Target: putative N-acetylmuramoyl-L-alanine amidase from Selenomonadales.

Target sequence: MVHIIETNLNFASMLARDSTRRLIIHHTGGSAGDDFSAKELHIIHGGQGWAGIGYHLVIRKDGSVERGRPIWARGAHSVSGNHDSIGIHVCGNFELEETPIAQVESLFGVCADLCRQYGLAPADIIGHRDQDATACPGQELYALLPQIRKQVQQN

Starting minibinder: MIKEEKSPSFKPTATLEELYEMIARMFRVAEENGFSEDELDEVLKFLARRYGPKMVDEALKKYREEQQ

Computed backbone of the complex, before any changes:
């Protein structure tokens, strides 16, 4: 249902994900308004020595959804969750800015589609801070997750 | 045990050599994927904001000199 822009990125070797039990929501955490593409994040994470972008999906400031790491692969987005989750990156710093409606709508659509695809409950949609010791995905976006879960449940 | 990739994070500081190695990997990724100069430029701007433009410029100069 949500359109995903395919990016055809080249990755170094990756492990398959063991299972899919959670959707983990992230932000960039840099400057307010940061709008990195999946390609740019691929360069950034490759520069850190990883196989490539660690998130499976990237939600741009305009709400476009871009493919990151292949959906079958183990992510590089959560120390304790990489083996059993899909990582969804929402561009911005939500300690510093509100989440634009276009990003909220896309996040809802992505979460609804993935929960349906993987048989997940709304409660399985979590912020990075629920899984690891971090402030990610920022308070403003984190505070929206209960509404996202409620909307997914009503679908 | 296989070394597991973690989550995105940047050290609060970096040495010139660490920035050079990071930049070298970034150029390699961009080349291997056929990315535009614009995409690489945006990443370098981010790096400059994170580590300071002077340090990043110095690492870039070193990288470019070694590429001949």
């Amino acid at each position: 249902m949500v359109h995903i822009i395919e990016t055809n990125l080249n990755f170094a070797s990756m492990l398959a994900r063991d299972s899919t039990r959670r959707l983990i929501i992230h932000h960039t955490g840099g400057s307010a308004g940061d709008d990195f593409s999946a390609k740019e994040l691929h360069i950034i994470h490759g520069g850190q020595g990883w196989a490539g972008i660690g998130y499976h999906l990237v939600i741009r400031k305009d709400g476009s959804v871009e493919r990151g790491r292949p959906i079958w692969a183990r992510g590089a987005h959560s120390v304790s969750g990489n083996h059993d989750s899909i990582g969804i990156h929402v561009c911005g710093n939500f300690e510093l800015e509100e989440t634009p409606i276009a990003q909220v709508e896309s996040l809802f659509g992505v979460c609804a589609d993935l929960c349906r695809q993987y048989g997940l409950a709304p409660a399985d949609i979590i912020g990075h801070r629920d899984q690891d010791a971090t402030a990610c995905p920022g308070q403003e976006l984190y505070a929206l997750l209960p509404q996202i879960r409620k909307q997914v449940q009503q679908n | 045990m296989i070394k597991e990739e973690k989550s995105p994070s940047f050290k609060p500081t970096a040495t010139l050599e660490e920035l050079y190695e990071m930049i070298a990997r970034m150029f390699r990724v961009a080349e291997e994927n056929g990315f535009s100069e614009d995409e690489l430029d945006e990443v370098l701007k981010f790096l400059a904001r994170r580590y300071g433009p002077k340090m990043v410029d110095e690492a870039l100069k070193k990288y470019r000199e070694e590429q001949q």

All structures and binding effects here were computed, not measured, and may be mistaken.

## Candidate 1

Mutating the binder's lysine 6 to leucine, proline 8 to lysine, aspartate 38 to glutamate and phenylalanine 46 to tyrosine left the ranking about unchanged. Loop position 6 lost its backbone hydrogen bonds to target His77 and Asn82, while Tyr46 preserved packing against target Phe36 and Ile44. The starting design remained the template, the best design so far and the basis for further mutations.

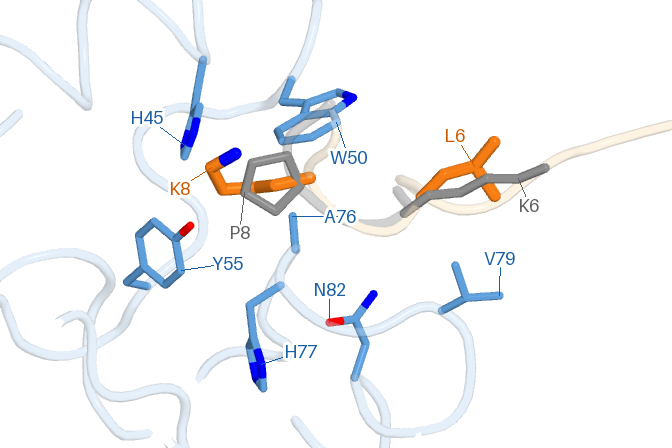
Proline 8 to lysine and lysine 6 to leucine (old side chains gray, new orange), with target residues including Trp50 and His77 in blue. Here and below, any dashes link polar atoms that lie close in one sampled model; the text goes by what most predictions agree on, which may be fewer bonds.

## Candidate 2

Proline 8 to tyrosine with valine 29 to tyrosine ranked far worse. Pro8 had nestled among target His45, Trp50, Tyr55 and His77, and Val29, in helix 1, against target His42, Ile43 and Gly46. Either site may lack room for tyrosine, but the binder could not be placed reliably enough to tell.

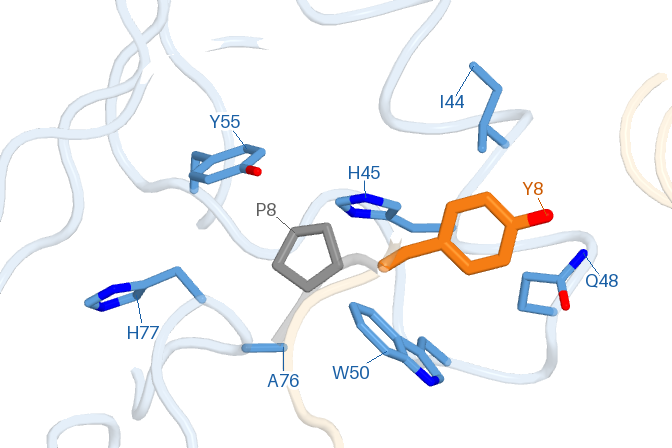
Proline 8 to tyrosine, with target His45, Trp50, Tyr55 and His77.

## Candidate 3

Phenylalanine 10 to leucine and glutamate 42 to lysine gave a better predicted binder. In helix 2, Lys42 formed a salt bridge with target Glu40, hydrogen-bonded to the Asp35 backbone and packed against Phe36. Replacing an acid beside another acid probably helped, despite the nearby target Arg60, though neither mutation was tested alone. Leu10 kept target Gln48 but lost Ile44. Both mutations entered the template.

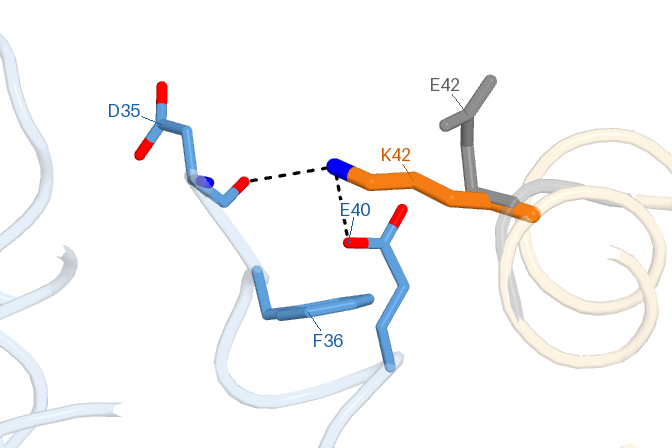
Glutamate 42 to lysine, with target Asp35, Phe36 and Glu40.

## Candidate 4

Isoleucine 2 to lysine plus lysine 6 to asparagine scored about level with the new template. Position 2 let go of target Ser13, Met14 and Leu15, and the backbone at position 6 paired with target Ser78 instead of His77, suggesting an adaptable N-terminal loop.

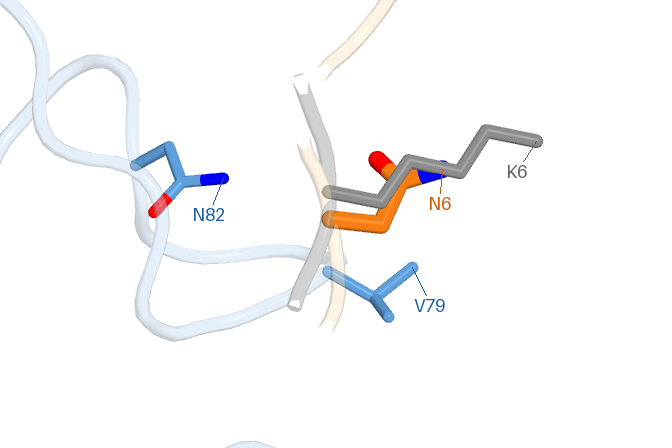
Lysine 6 to asparagine, with target Val79 and Asn82.

## Candidate 5

Asparagine 33 to phenylalanine and arginine 49 to lysine were predicted to diminish binding greatly. Lys49 retained a hydrogen bond to target Ser31, so suspicion fell on helix 1. There, Phe33 added packing but could not replace the amide's hydrogen bond to the target Asn10 backbone, and binder Met26 and Val29 lost contacts.

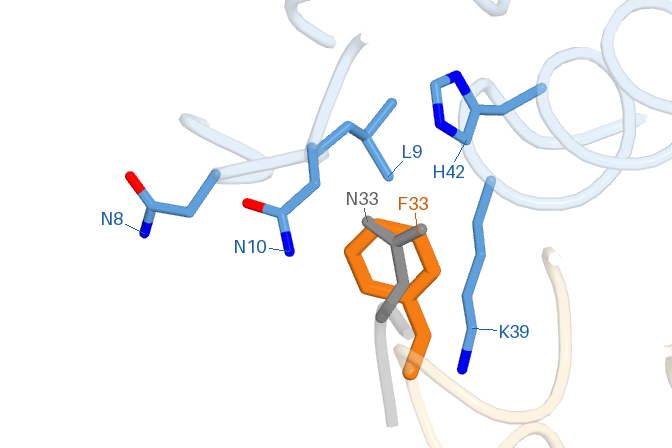
Asparagine 33 to phenylalanine, with target Leu9, Asn10, Lys39 and His42.

## Candidate 6

Isoleucine 2 to valine, arginine 25 to tyrosine, phenylalanine 35 to leucine and leucine 40 to valine together scored far below the template. Tyr25 lacked arginine's hydrogen bond to the target Gly47 backbone, and the smaller Leu35, between the helices, no longer reached target Leu9 or His42. Either loss could have contributed.

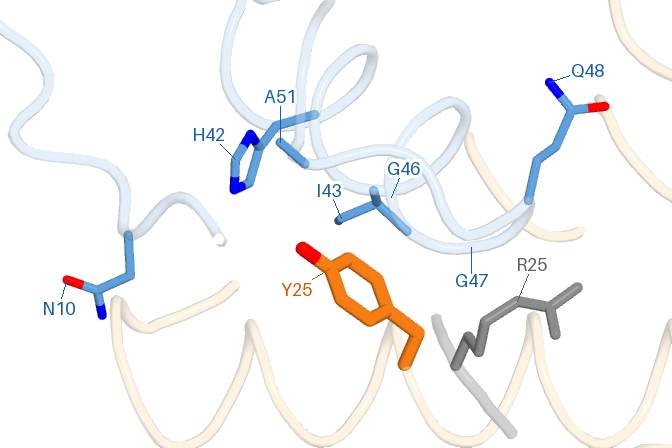
Arginine 25 to tyrosine, with target Ile43, Gly46 and Gly47.

## Candidate 7

Glutamate 5 to aspartate and glutamate 32 to aspartate made little difference to predicted binding. The shorter acids did much the same work: Asp5 kept the salt bridge to target Arg69, and Asp32 still bonded to target Asn10 through its own backbone.

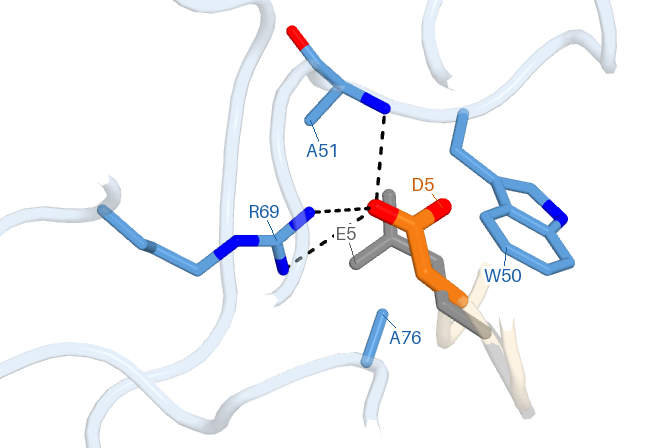
Glutamate 5 to aspartate, with target Trp50, Ala51, Arg69 and Ala76.

## Candidate 8

Lysine 6 to glutamine with arginine 25 to phenylalanine produced a much poorer predicted binder. Phe25 could not hydrogen-bond to target Gly47, and neighboring Met26 slipped off target Ile44 and Gly47. Gln6 lost backbone bonds too, but similar losses had been tolerated, making position 25 the likelier cause.

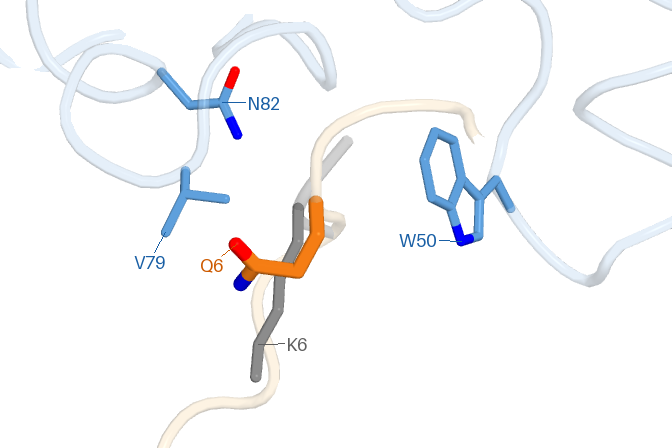
Lysine 6 to glutamine, with target Trp50, Val79 and Asn82.

## Candidate 9

With lysine 3 to phenylalanine and lysine 6 to asparagine, the ranking held roughly steady. Phe3 only grazed target Gly29, and Asn6 target Val79, so the added ring apparently found no hydrophobic surface to settle on.

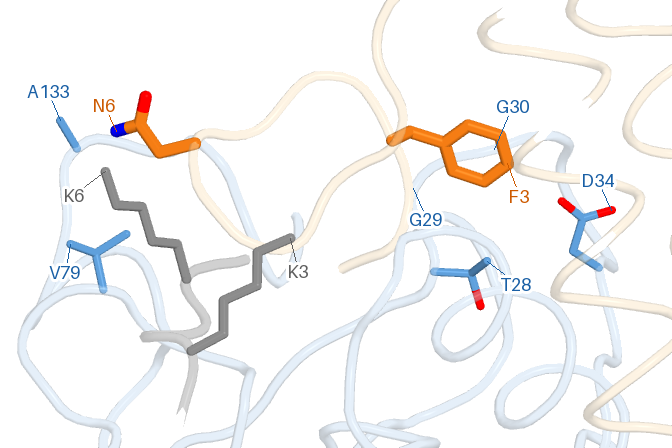
Lysine 6 to asparagine and lysine 3 to phenylalanine, the old binder overlaid on the new pose, with target Gly29 and Val79.

## Candidate 10

Phenylalanine 35 to asparagine and glutamate 39 to lysine ranked much worse. Asn35 hydrogen-bonded to target Lys39 but gave up the ring's packing against Leu9 and His42. Reversing the charge at binder position 39 also removed the salt bridge to that target lysine, and the two effects could not be separated.

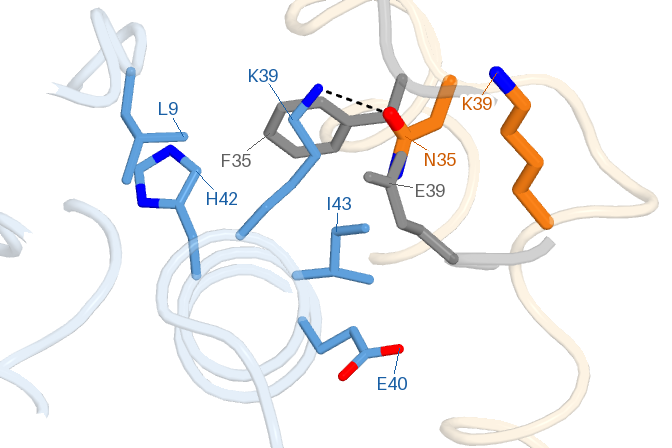
Phenylalanine 35 to asparagine and glutamate 39 to lysine, with target Leu9, Lys39 and His42.

## Candidate 11

Glutamate 5 to asparagine, leucine 10 to tyrosine, glutamate 32 to phenylalanine and phenylalanine 35 to glutamate were predicted to diminish binding sharply. Salt bridges to target Arg69 and Lys39 disappeared, and Tyr10 found no lasting partner. Position 35 again lost target Leu9 and His42, consistent with a need for its ring.

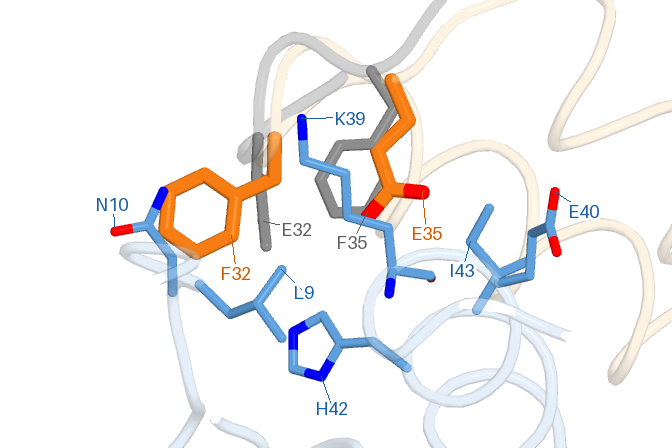
Phenylalanine 35 to glutamate and glutamate 32 to phenylalanine, with target Leu9, Asn10 and His42.

## Candidate 12

Methionine 1 to arginine, serine 7 to glycine, serine 9 to glutamate and valine 43 to proline scored above the template. Gly7 gained a backbone hydrogen bond to target Trp50, perhaps through glycine's flexibility. Pro43 kept valine's partners, while nearby binder Leu40 gained packing against target Ile43. Arg1 made no steady contact, and Glu9 lost a backbone bond to target Gln48. No single mutation could be credited, and all four were carried forward.

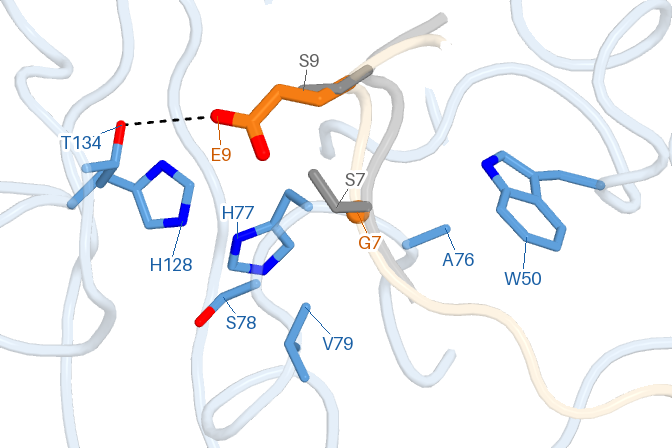
Serine 7 to glycine and serine 9 to glutamate, with target Trp50, His128 and Thr134.

## Candidate 13

Glycine 7 to tryptophan, proline 8 to tyrosine, glutamate 9 to histidine and arginine 25 to tyrosine ranked worse than the updated template. The bulkier loop lost backbone hydrogen bonds to target Trp50, Gln48 and Asn82. Once more, a ring at position 25 forfeited the bond to target Gly47, a plausible contributor.

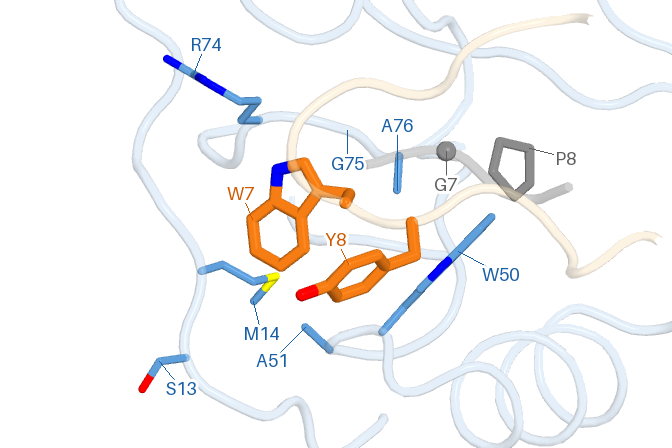
Glycine 7 to tryptophan and proline 8 to tyrosine, the old binder overlaid on the new pose, with target Trp50 and Ala76.

## Candidate 14

Lysine 3 to phenylalanine and proline 8 to glycine scored on a par with the template. Phe3 found no stable partner, and Gly8 gave up packing against target Tyr55 and His77. Proline thus seemed dispensable, though the contacts did not explain why.

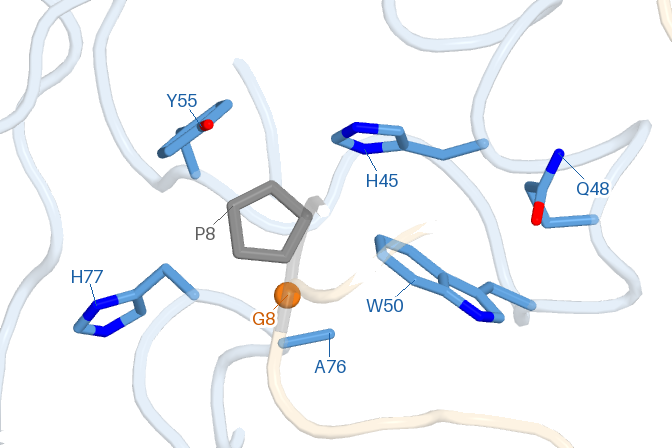
Proline 8 to glycine, with target Trp50, Tyr55 and His77.

## Candidate 15

Pairing isoleucine 2 to lysine with lysine 3 to phenylalanine left predicted binding essentially unaltered. Neither new side chain engaged the target steadily, again suggesting that isoleucine's hydrophobic contact around target Leu15 added little.

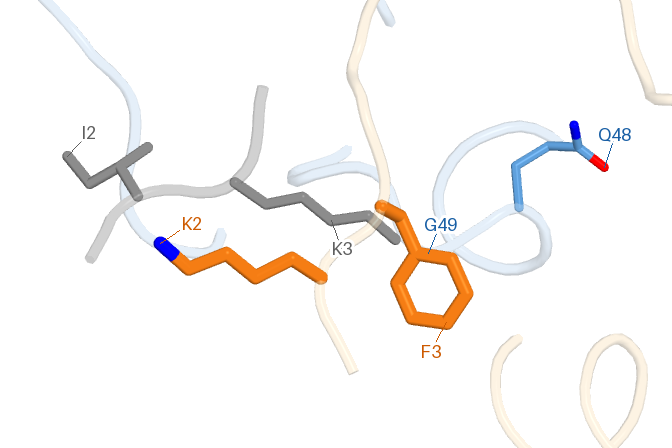
Lysine 3 to phenylalanine and isoleucine 2 to lysine, the old binder overlaid on the new pose, with target Gln48 and Gly49.

## Candidate 16

Lysine 6 to valine, proline 8 to glycine, arginine 25 to asparagine and lysine 42 to arginine ranked about the same as the template. Loop contacts were reshuffled, while Arg42 preserved the salt bridge to target Glu40. Unlike the aromatic replacements, Asn25 kept the hydrogen bond to target Gly47, implying that a donor mattered more there than a charge.

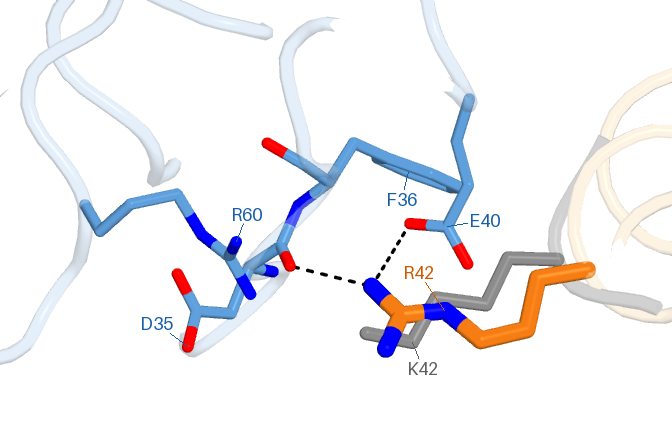
Lysine 42 to arginine, with target Asp35, Phe36, Glu40 and Arg60.

## Candidate 17

Isoleucine 2 to lysine and glutamate 39 to methionine were predicted to be roughly neutral. Lys2 retained only target Leu15. Met39 exchanged a salt bridge for packing against target Lys39, Glu40 and Ile43, so its flexible nonpolar chain may have compensated in a way that lysine had not.

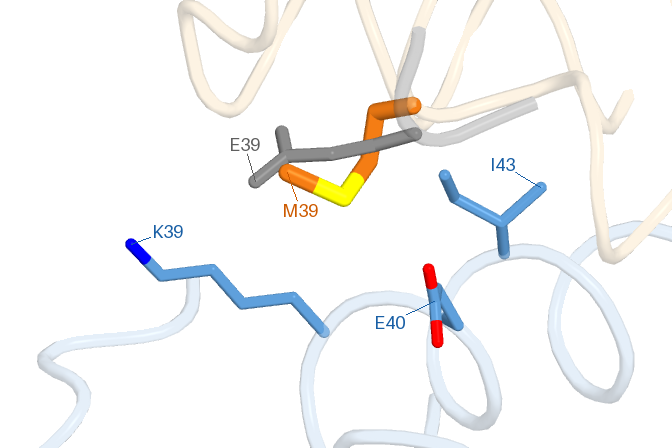
Glutamate 39 to methionine, with target Lys39, Glu40 and Ile43.

## Candidate 18

Lysine 6 to threonine and methionine 26 to tryptophan made a far poorer predicted binder. Trp26 reached target Ile44 as well as Ile43, but binder Met22 lost target Gly47, and loop positions 6 and 7 lost backbone bonds. Since position 6 had accepted several replacements, excess bulk in helix 1 seemed the likelier explanation.

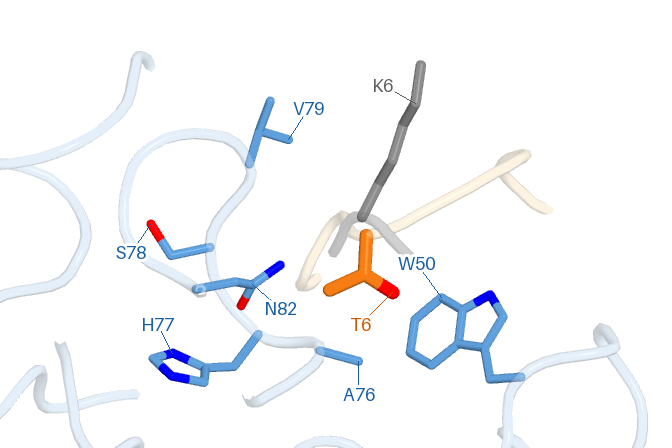
Lysine 6 to threonine, with target Trp50, Ala76, His77 and Asn82.

## The design and its interface

Candidate 12, which included both mutations from candidate 3, was the best overall and ranked better than the start, with a confidently predicted interface.

Final sequence: RIKEEKGPELKPTATLEELYEMIARMFRVAEENGFSEDELDKPLKFLARRYGPKMVDEALKKYREEQQ

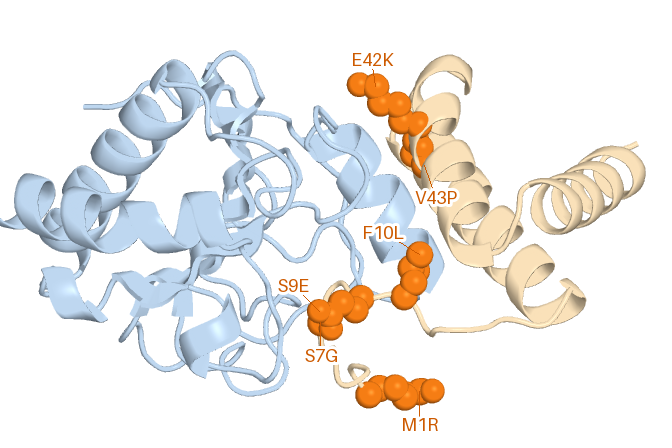
The final complex, with the target pale blue, the binder pale orange and side chains that differ from the start as orange spheres.

The predictions favored a close fit around the target helix spanning Lys39 to Gln48. On the binder, that meant moderately sized hydrophobic residues at 26 and 29, phenylalanine at 35, proline or valine at 43 and an aromatic ring at 46. They also favored hydrogen-bond donors at 25 and 33 for the target backbone at Gly47 and Asn10, lysine or arginine at 42 opposite target Glu40, and glutamate or methionine at 39. The N-terminal loop was more forgiving, although the best design had an acid at 5 facing target Arg69 and glycine at 7.

The changes to avoid, all inferred from combined mutations, were aromatic residues at binder positions 25, 26, 29 and 33, tyrosine at 8, lysine at 39 and loss of the ring at 35.